Student: The target is a STAS domain-containing protein: MTAAVVLAPVLDLRAAEPLKGELLAARGQALTLDGSAVERLGGLCLQLLLSAIRTWRADGQVLTFVNASEALTTQWSAFGASPSDLSAQDAPQ

The starting nanobody, numbered sequentially like the target, is: QVQLQESGGGSVQPGGSLTLSCAASGYTSSIKVMGWFRQAPGKENEGVAAIFRIGGFTTYADSVKGRFTISRDNAKDTVYLRMNSLKPEDTAIYYCASASRGIAIPDAFDYWGQGTQVTVSS

Here is the predicted structure of the unmutated complex.
Amino acid sequence: MTAAVVLAPVLDLRAAEPLKGELLAARGQALTLDGSAVERLGGLCLQLLLSAIRTWRADGQVLTFVNASEALTTQWSAFGASPSDLSAQDAPQ
Amino acid sequence: QVQLQESGGGSVQPGGSLTLSCAASGYTSSIKVMGWFRQAPGKENEGVAAIFRIGGFTTYADSVKGRFTISRDNAKDTVYLRMNSLKPEDTAIYYCASASRGIAIPDAFDYWGQGTQVTVSS
């Protein structure tokens, strides 16, 4: 099955270590990140997700965000990160 | 602390359908992902489908997309695998598994059922 992580509702400092662990465990294969539950995004978790985008690209693997919540999209942009990072093909209907 | 019990296996002809069930018991509040794996004779264990507690997000193996559907009964801590358009290649022992981590990869699954046989005879 395709590797997947559902992002936690609160991506604050305390979520950073578990998120990093999930990303490292999934490295080396295509990964889908579901952002539907996200209510808050902190700067450290943003940096982890931006680092993951670069890492998967360098590995030649696909990293896809799906179902990004409005809160995730708004706070991503508020940090100055590109909204195109969260643009993904919709999940199959 | 989690026990998983599969049911619904059996024999069908190619093109047939089966629905597998997996009931979780014990410390089920720790479960973040439930999924199905399969092992065919002479093959490695393969992740088939998984469903997340948060949001109900699902993921599938490419070989089963469009044919298999994973679903969950939130009230019963039970997941289902509806298998349509079955092929001889789907013949395997199917295992229910659960993960306390919110990631769907094989290594993250902590608890496993005993397995249920699915046979698609041609």
């Amino acid at each position: 099955m395709t590797a997947a992580v559902v992002l936690a509702p609160v991506l604050d400092l305390r979520a950073a270590e578990p998120l990093k662990g999930e990303l490292l465990a999934a490295r080396g294969q295509a990964l889908t990140l579901d952002g539907s539950a996200v209510e808050r995004l902190g700067g450290l978790c943003l940096q982890l997700l931006l680092s993951a985008i670069r890492t998967w690209r360098a590995d030649g693997q696909v990293l896809t965000f799906v179902n990004a919540s409005e809160a995730l999209t708004t706070q991503w942009s508020a940090f100055g990160a590109s909204p195109s990072d969260l643009s993904a093909q919709d999940a199959p209907q | 602390q989690v026990q998983l019990q599969e049911s619904g296996g059996g024999s069908v002809q190619p093109g047939g359908s089966l629905t597998l069930s997996c009931a979780a018991s014990g410390y089920t509040s720790s479960i973040k992902v439930m999924g199905w794996f399969r092992q065919a004779p002479g093959k490695e264990n393969e992740g088939v489908a998984a469903i997340f507690r948060i949001g109900g997000f699902t993921t599938y193996a490419d070989s089963v997309k469009g044919r298999f559907t994973i679903s969950r009964d939130n009230a019963k801590d039970t997941v289902y695998l509806r298998m349509n358009s079955l092929k001889p290649e789907d013949t395997a022992i199917y295992y229910c598994a659960s993960a306390s981590r919110g990631i769907a990869i094989p290594d993250a699954f902590d608890y496993w059922g005993q397995g249920t046989q699915v046979t698609v005879s041609s």

Tutor: All structures and binding effects here come from computer predictions rather than measurements.

Student: Does F109Y make this binder stickier to the target?

Tutor: No, it is predicted to be far less sticky. Phe109, in the binder's CDR3 loop, rests against target Met1, whereas tyrosine finds no steady contact. Binder Phe37, Gly47 and Ala50 lose Met1 too, suggesting that the added hydroxyl disturbs a greasy pocket around the methionine. Phe109 stays.

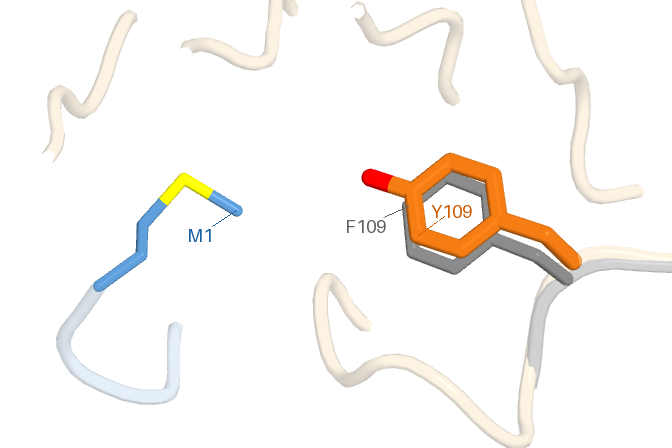
F109Y near target Met1, with the old side chain gray, the new one orange and target residues blue. In every panel, a dashed line is a polar contact in that particular model; the description keeps to bonds found in a majority of the models.

Student: Does I103Y make the association less stable?

Tutor: Yes, much less stable in the model. Tyrosine at this CDR3 position touches target Val5 and Glu22, as isoleucine does, but binder Phe52 loses target Val5 and binder Ile105 loses target Ala3. The bulky ring may push its neighbors out of place, so the swap is dropped.

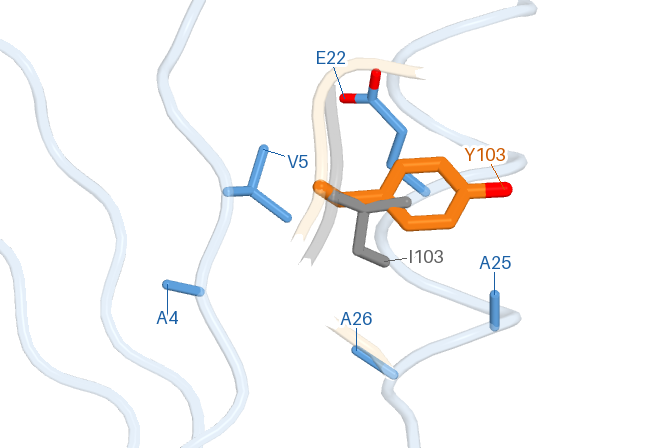
I103Y with target Val5, Glu22 and nearby residues.

Student: Tell me whether I103L improves affinity.

Tutor: No, predicted affinity is steady. Leucine keeps target Glu22 but gives up Val5, and binder Ile54 slips off target Val6. An aliphatic side chain of the same size seems tolerable despite these losses. The parent sequence is unchanged.

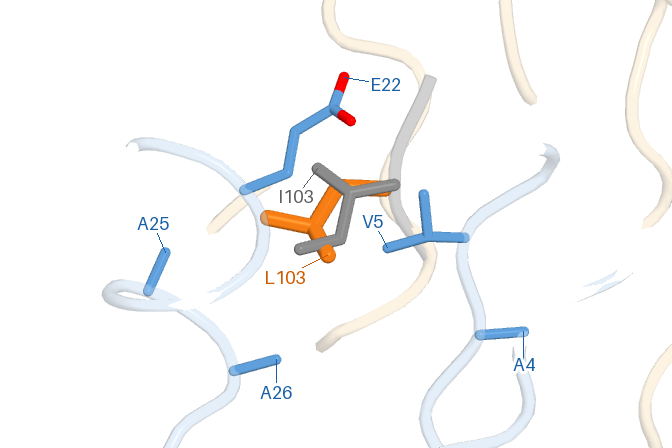
I103L with target Val5, Glu22 and nearby residues.

Student: How does F52L change affinity?

Tutor: It probably lowers it sharply, so Phe52 stays. This CDR2 ring lies across target Ala4, Val5 and Val6, a hydrophobic stretch of strand. Leucine reaches Val6 and Asp34 instead. Binder Gly102 gains a backbone hydrogen bond to target Val6, but binder Tyr60 loses its own to target Thr2, and binder Phe57 and Thr59 lose some packing. The flat ring may support the surrounding contacts.

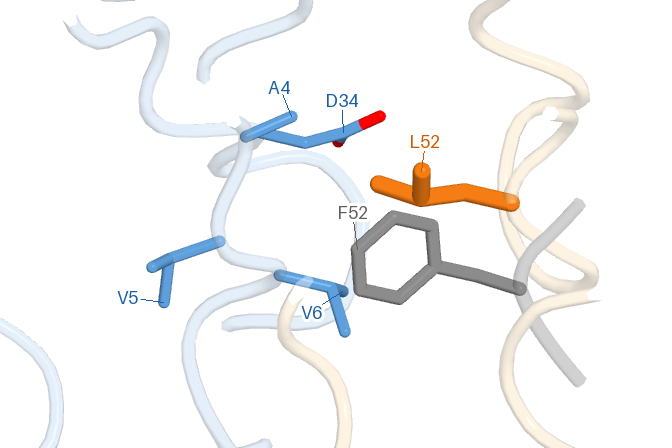
F52L with target Ala4, Val5, Val6 and Asp34.

Student: Is the T59Q design's binding stronger or weaker?

Tutor: Weaker, by prediction. Thr59 in CDR2 touches target Met1 and Ala4 and hydrogen-bonds to the backbone of Thr2. Glutamine keeps only Ala4. Binder framework residues Phe37, Gly47 and Tyr60 also let go of the target's N-terminus, although CDR3 gains contacts with target Glu22 and Ala26. Threonine's short reach probably suits a backbone lying so close, and it is retained.

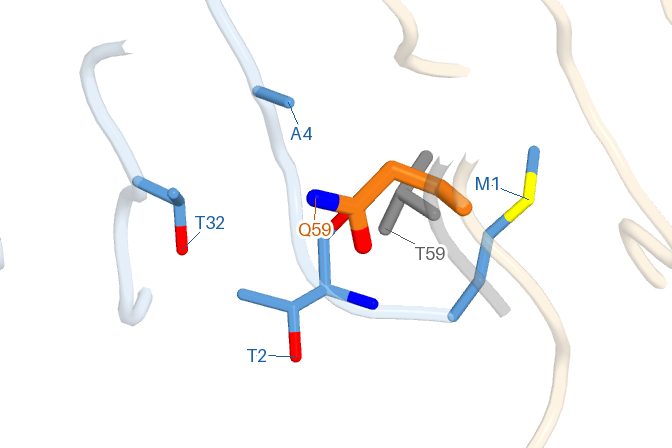
T59Q with target Met1, Thr2, Ala4 and Thr32.

Student: Does I103V make the binder stickier?

Tutor: Yes, it is predicted to be stickier, and this design becomes the parent sequence. Valine touches target Val5 and Glu22 just as isoleucine does, so the contacts don't explain the gain. Being one carbon smaller, it may sit more comfortably between the target's strand and helix.

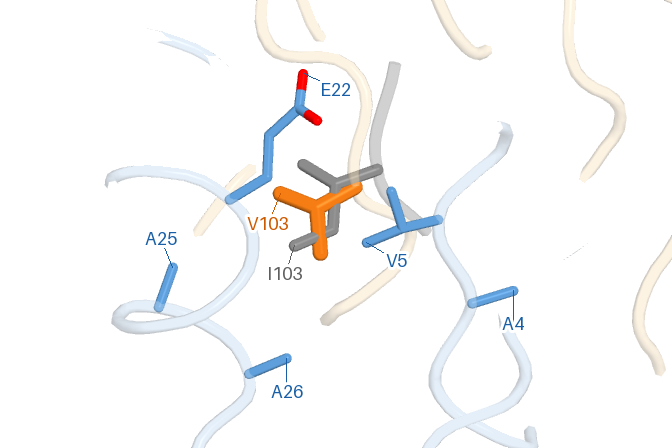
I103V with target Val5, Glu22 and nearby residues.

Student: Does G102N make the association less stable?

Tutor: No, the modelled association becomes more stable. In the parent sequence, the backbone of Gly102 hydrogen-bonds to target Glu22. Asparagine keeps that bond and adds one between its backbone and that of target Val6. Since both use the main chain, the benefit may come from a less floppy CDR3. Asn102 is carried forward.

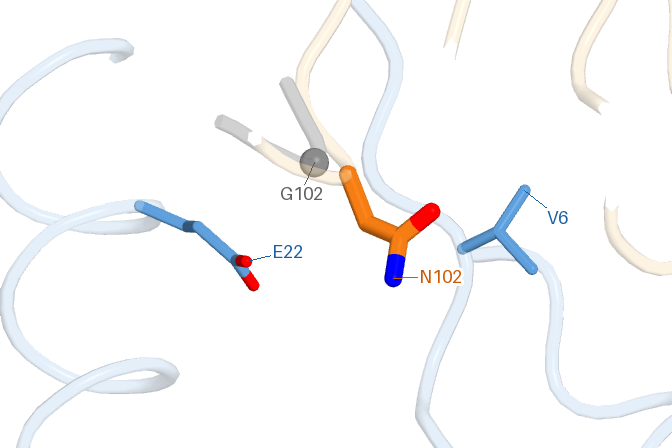
G102N with target Val6 and Glu22.

Student: Can you tell me whether F52W improves affinity?

Tutor: No, predicted affinity drops steeply. Tryptophan keeps target Ala4 and Val6 but loses Val5. Binder Thr59 comes off target Ala4, and binder Tyr60 loses its backbone bond to target Thr2, as with leucine. Being aromatic is apparently not enough, and the larger ring may fit poorly. Phe52 remains.

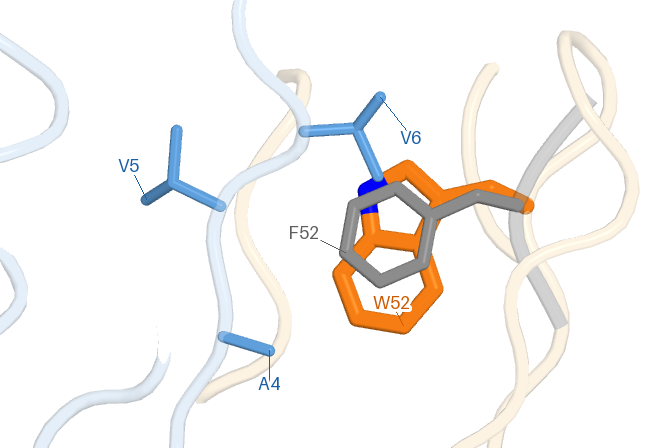
F52W with target Ala4, Val5 and Val6.

Student: How does R101Y change affinity?

Tutor: It probably leaves it unchanged. Arg101 in CDR3 only grazes target Gly21, Glu22 and Ala25, while tyrosine settles against Glu22. Neither the charge nor the ring seems to matter much at this edge of the interface, and the parent sequence keeps arginine.

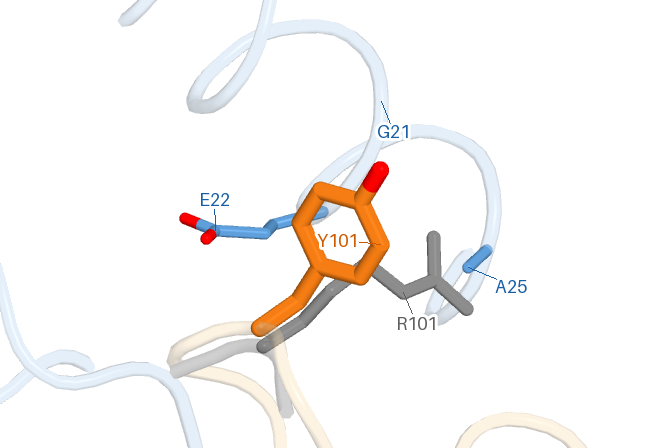
R101Y with target Gly21, Glu22 and Ala25.

Student: Which word fits A104P's binding, stronger or weaker?

Tutor: Weaker, and greatly so in the prediction. Ala104 in CDR3 forms a backbone hydrogen bond with target Ala4. With proline, the model cannot place the binder reliably, so the new contacts are unknown. Proline lacks an amide hydrogen and restricts the backbone, either of which could spoil pairing with the strand. The swap is discarded.

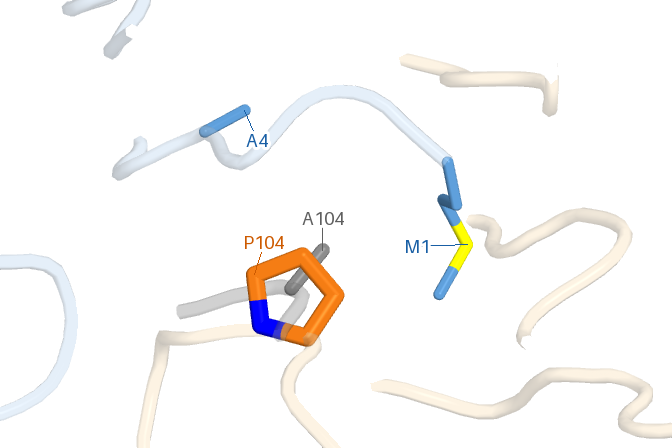
A104P with target Met1 and Ala4.

Student: Does I105V make the binder stickier?

Tutor: Yes, stickier according to the model, and Val105 joins the parent sequence. Both side chains at this CDR3 position touch target Ala3 and the helix residues Ala25 and Ala26. With the contacts unchanged, I can only infer that a smaller hydrophobic group nestles more easily against these alanines.

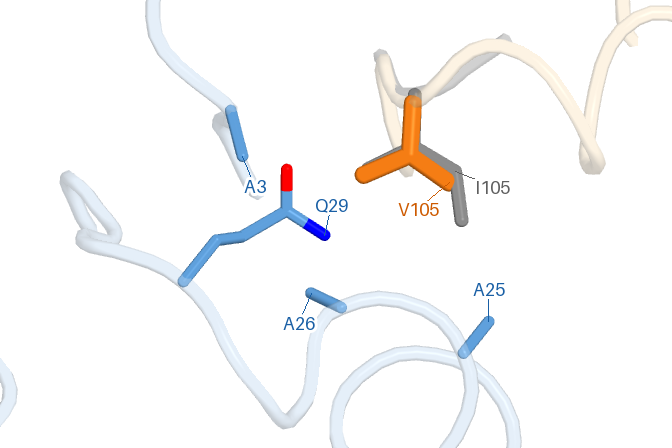
I105V with target Ala3, Ala25, Ala26 and Gln29.

Student: Does V103I make the association less stable?

Tutor: Yes, the computed association becomes far less stable. The restored isoleucine still touches target Val5 and Glu22, but binder Asn102 loses its backbone bond to Glu22. The extra carbon may nudge the loop away from the helix, which fits the earlier preference for valine. Val103 stays.

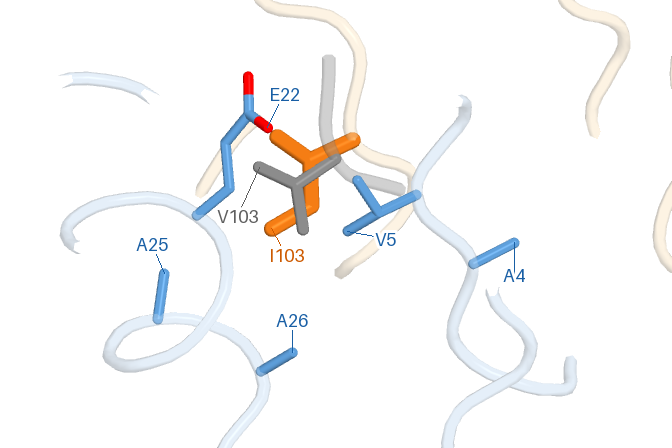
V103I with target Val5, Glu22 and nearby residues.

Student: Tell me whether A104G improves affinity.

Tutor: No, predicted affinity drops, so alanine is kept. Glycine preserves the backbone bond with target Ala4, but binder Thr59 loses its contact with that residue. The bond alone seems insufficient, and alanine's methyl may help by limiting the loop's flexibility.

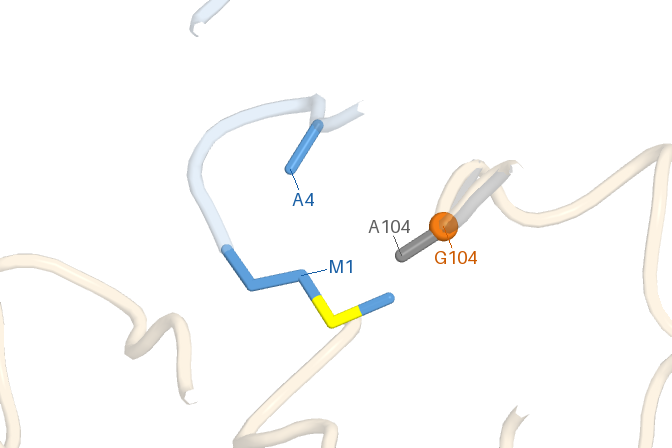
A104G with target Met1 and Ala4.

Student: How does F109Y change affinity in the current parent sequence?

Tutor: It probably lowers it again. Tyrosine fails to keep phenylalanine's contact with target Met1, binder Phe37 and Gly47 also lose Met1, and binder Phe57 loses target Ala4. Similar damage in two backgrounds suggests that this pocket favors a nonpolar ring. Phe109 is retained.

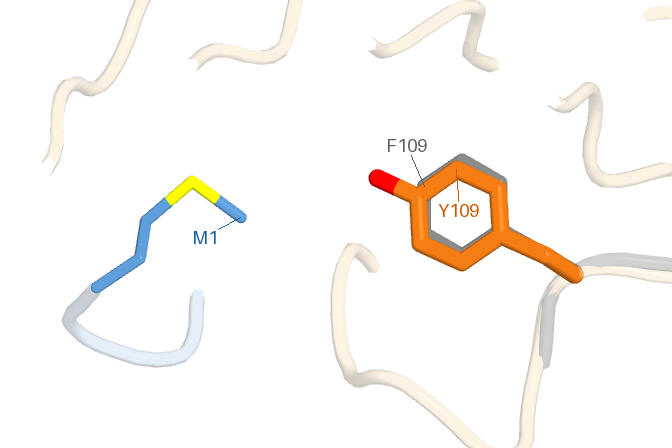
F109Y with target Met1.

Student: Is binding with F52V stronger or weaker?

Tutor: Weaker in the model, so it is not adopted. Of the ring's three target partners, Ala4, Val5 and Val6, valine reaches only Val6. Binder Phe57 also loses target Val66, and binder Thr59 loses target Ala4. Valine is hydrophobic but probably too short to span this stretch.

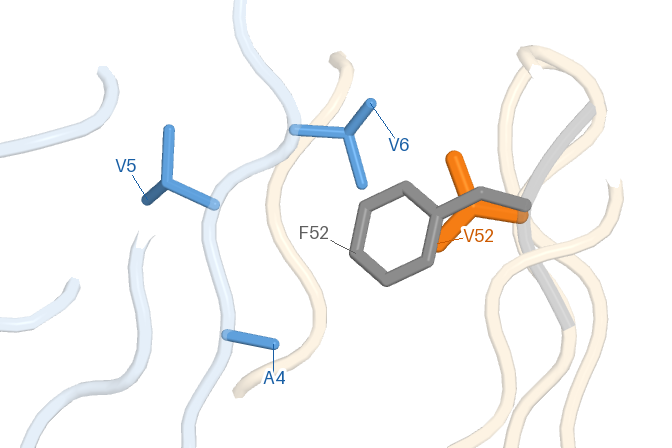
F52V with target Ala4, Val5 and Val6.

Student: Does I54N make the binder stickier?

Tutor: No, it is expected to be less sticky. Ile54 in CDR2 leans on target Val6, while asparagine makes no lasting contact. Binder Asn102 also loses both of its backbone bonds, though it finds a different hydrogen bond to the backbone of target Val6. A polar amide is probably a poor partner for valine's methyl groups, and Ile54 stays.

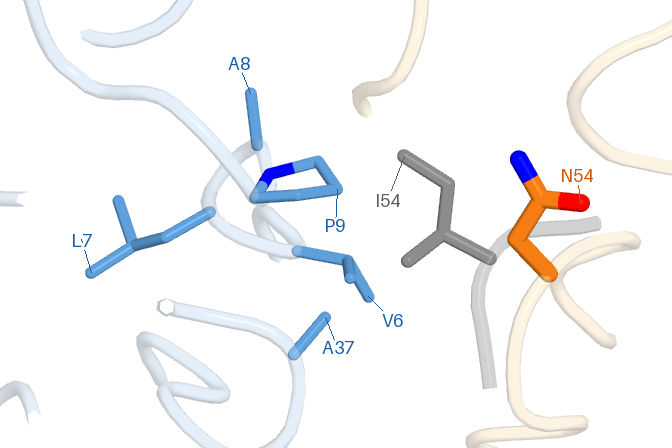
I54N with target Val6 and nearby residues, including Pro9 and Ala37.

Student: Does N102K make the association less stable?

Tutor: No, predicted stability is about the same. Lysine keeps the backbone bonds to target Val6 and Glu22, adds packing against Ala8 and Glu22, and forms a salt bridge with Glu22. The cost of shedding water and immobilizing a long side chain may cancel those gains. The shared backbone bonds seem to matter more, and Asn102 remains.

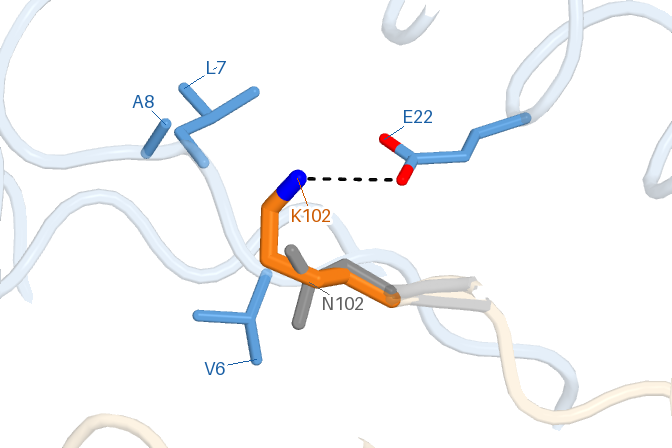
N102K with target Val6, Leu7, Ala8 and Glu22.

Student: Can you say whether F52G improves affinity?

Tutor: No, modelled affinity drops, and the swap is dropped too. Glycine holds none of the ring's contacts with target Ala4, Val5 and Val6. Binder Ile54 shifts from target Val6 to Pro9 and Ala37, and binder Gly56 gains a backbone bond to target Ser36. Meanwhile, binder Phe57 loses target Val66 and binder Thr59 loses its bond to target Thr2. CDR2 appears to rearrange without making up for the ring.

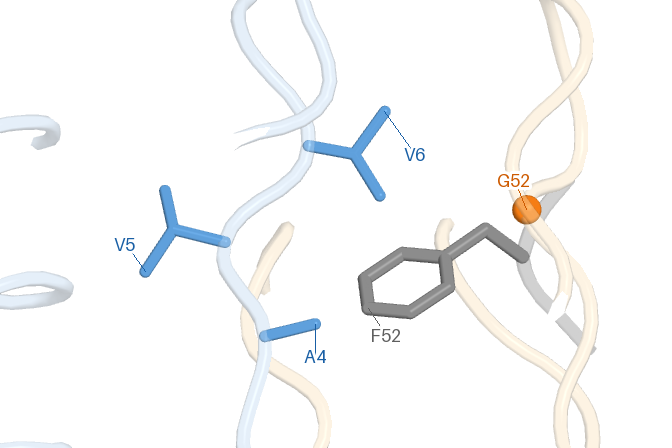
F52G with target Ala4, Val5 and Val6.

Student: Which design is best overall?

Tutor: The one carrying G102N, I103V and I105V, predicted to bind far better than the start, with a confidently modelled interface: QVQLQESGGGSVQPGGSLTLSCAASGYTSSIKVMGWFRQAPGKENEGVAAIFRIGGFTTYADSVKGRFTISRDNAKDTVYLRMNSLKPEDTAIYYCASASRNVAVPDAFDYWGQGTQVTVSS

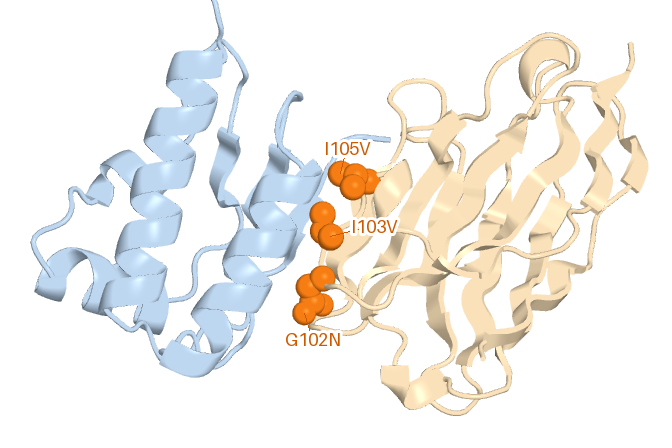
The final complex, with the target pale blue, the binder pale orange and the side chains that differ from the start as orange spheres.

Student: What does this target want from a binder?

Tutor: The predictions favor a close grip on its first six residues. Target Met1 sits among binder Phe37, Ala50, Thr59 and Phe109, while binder Gly47, Tyr60, Ala104 and Asn102 make backbone bonds to target Met1, Thr2, Ala4 and Val6, respectively.

In CDR2, they favor phenylalanine at 52 over every replacement tried, a hydrophobic side chain at 54 and the short, hydrogen-bonding threonine at 59, with Phe57 covering more of the target's strands. In CDR3, they favor compact valines at 103 and 105, alanine at 104, and asparagine or lysine at 102. Position 101 accepts arginine or tyrosine.

They argue against a hydroxyl on the ring at 109, a polar amide at 54 or 59, extra bulk at 103, and proline or glycine at 104.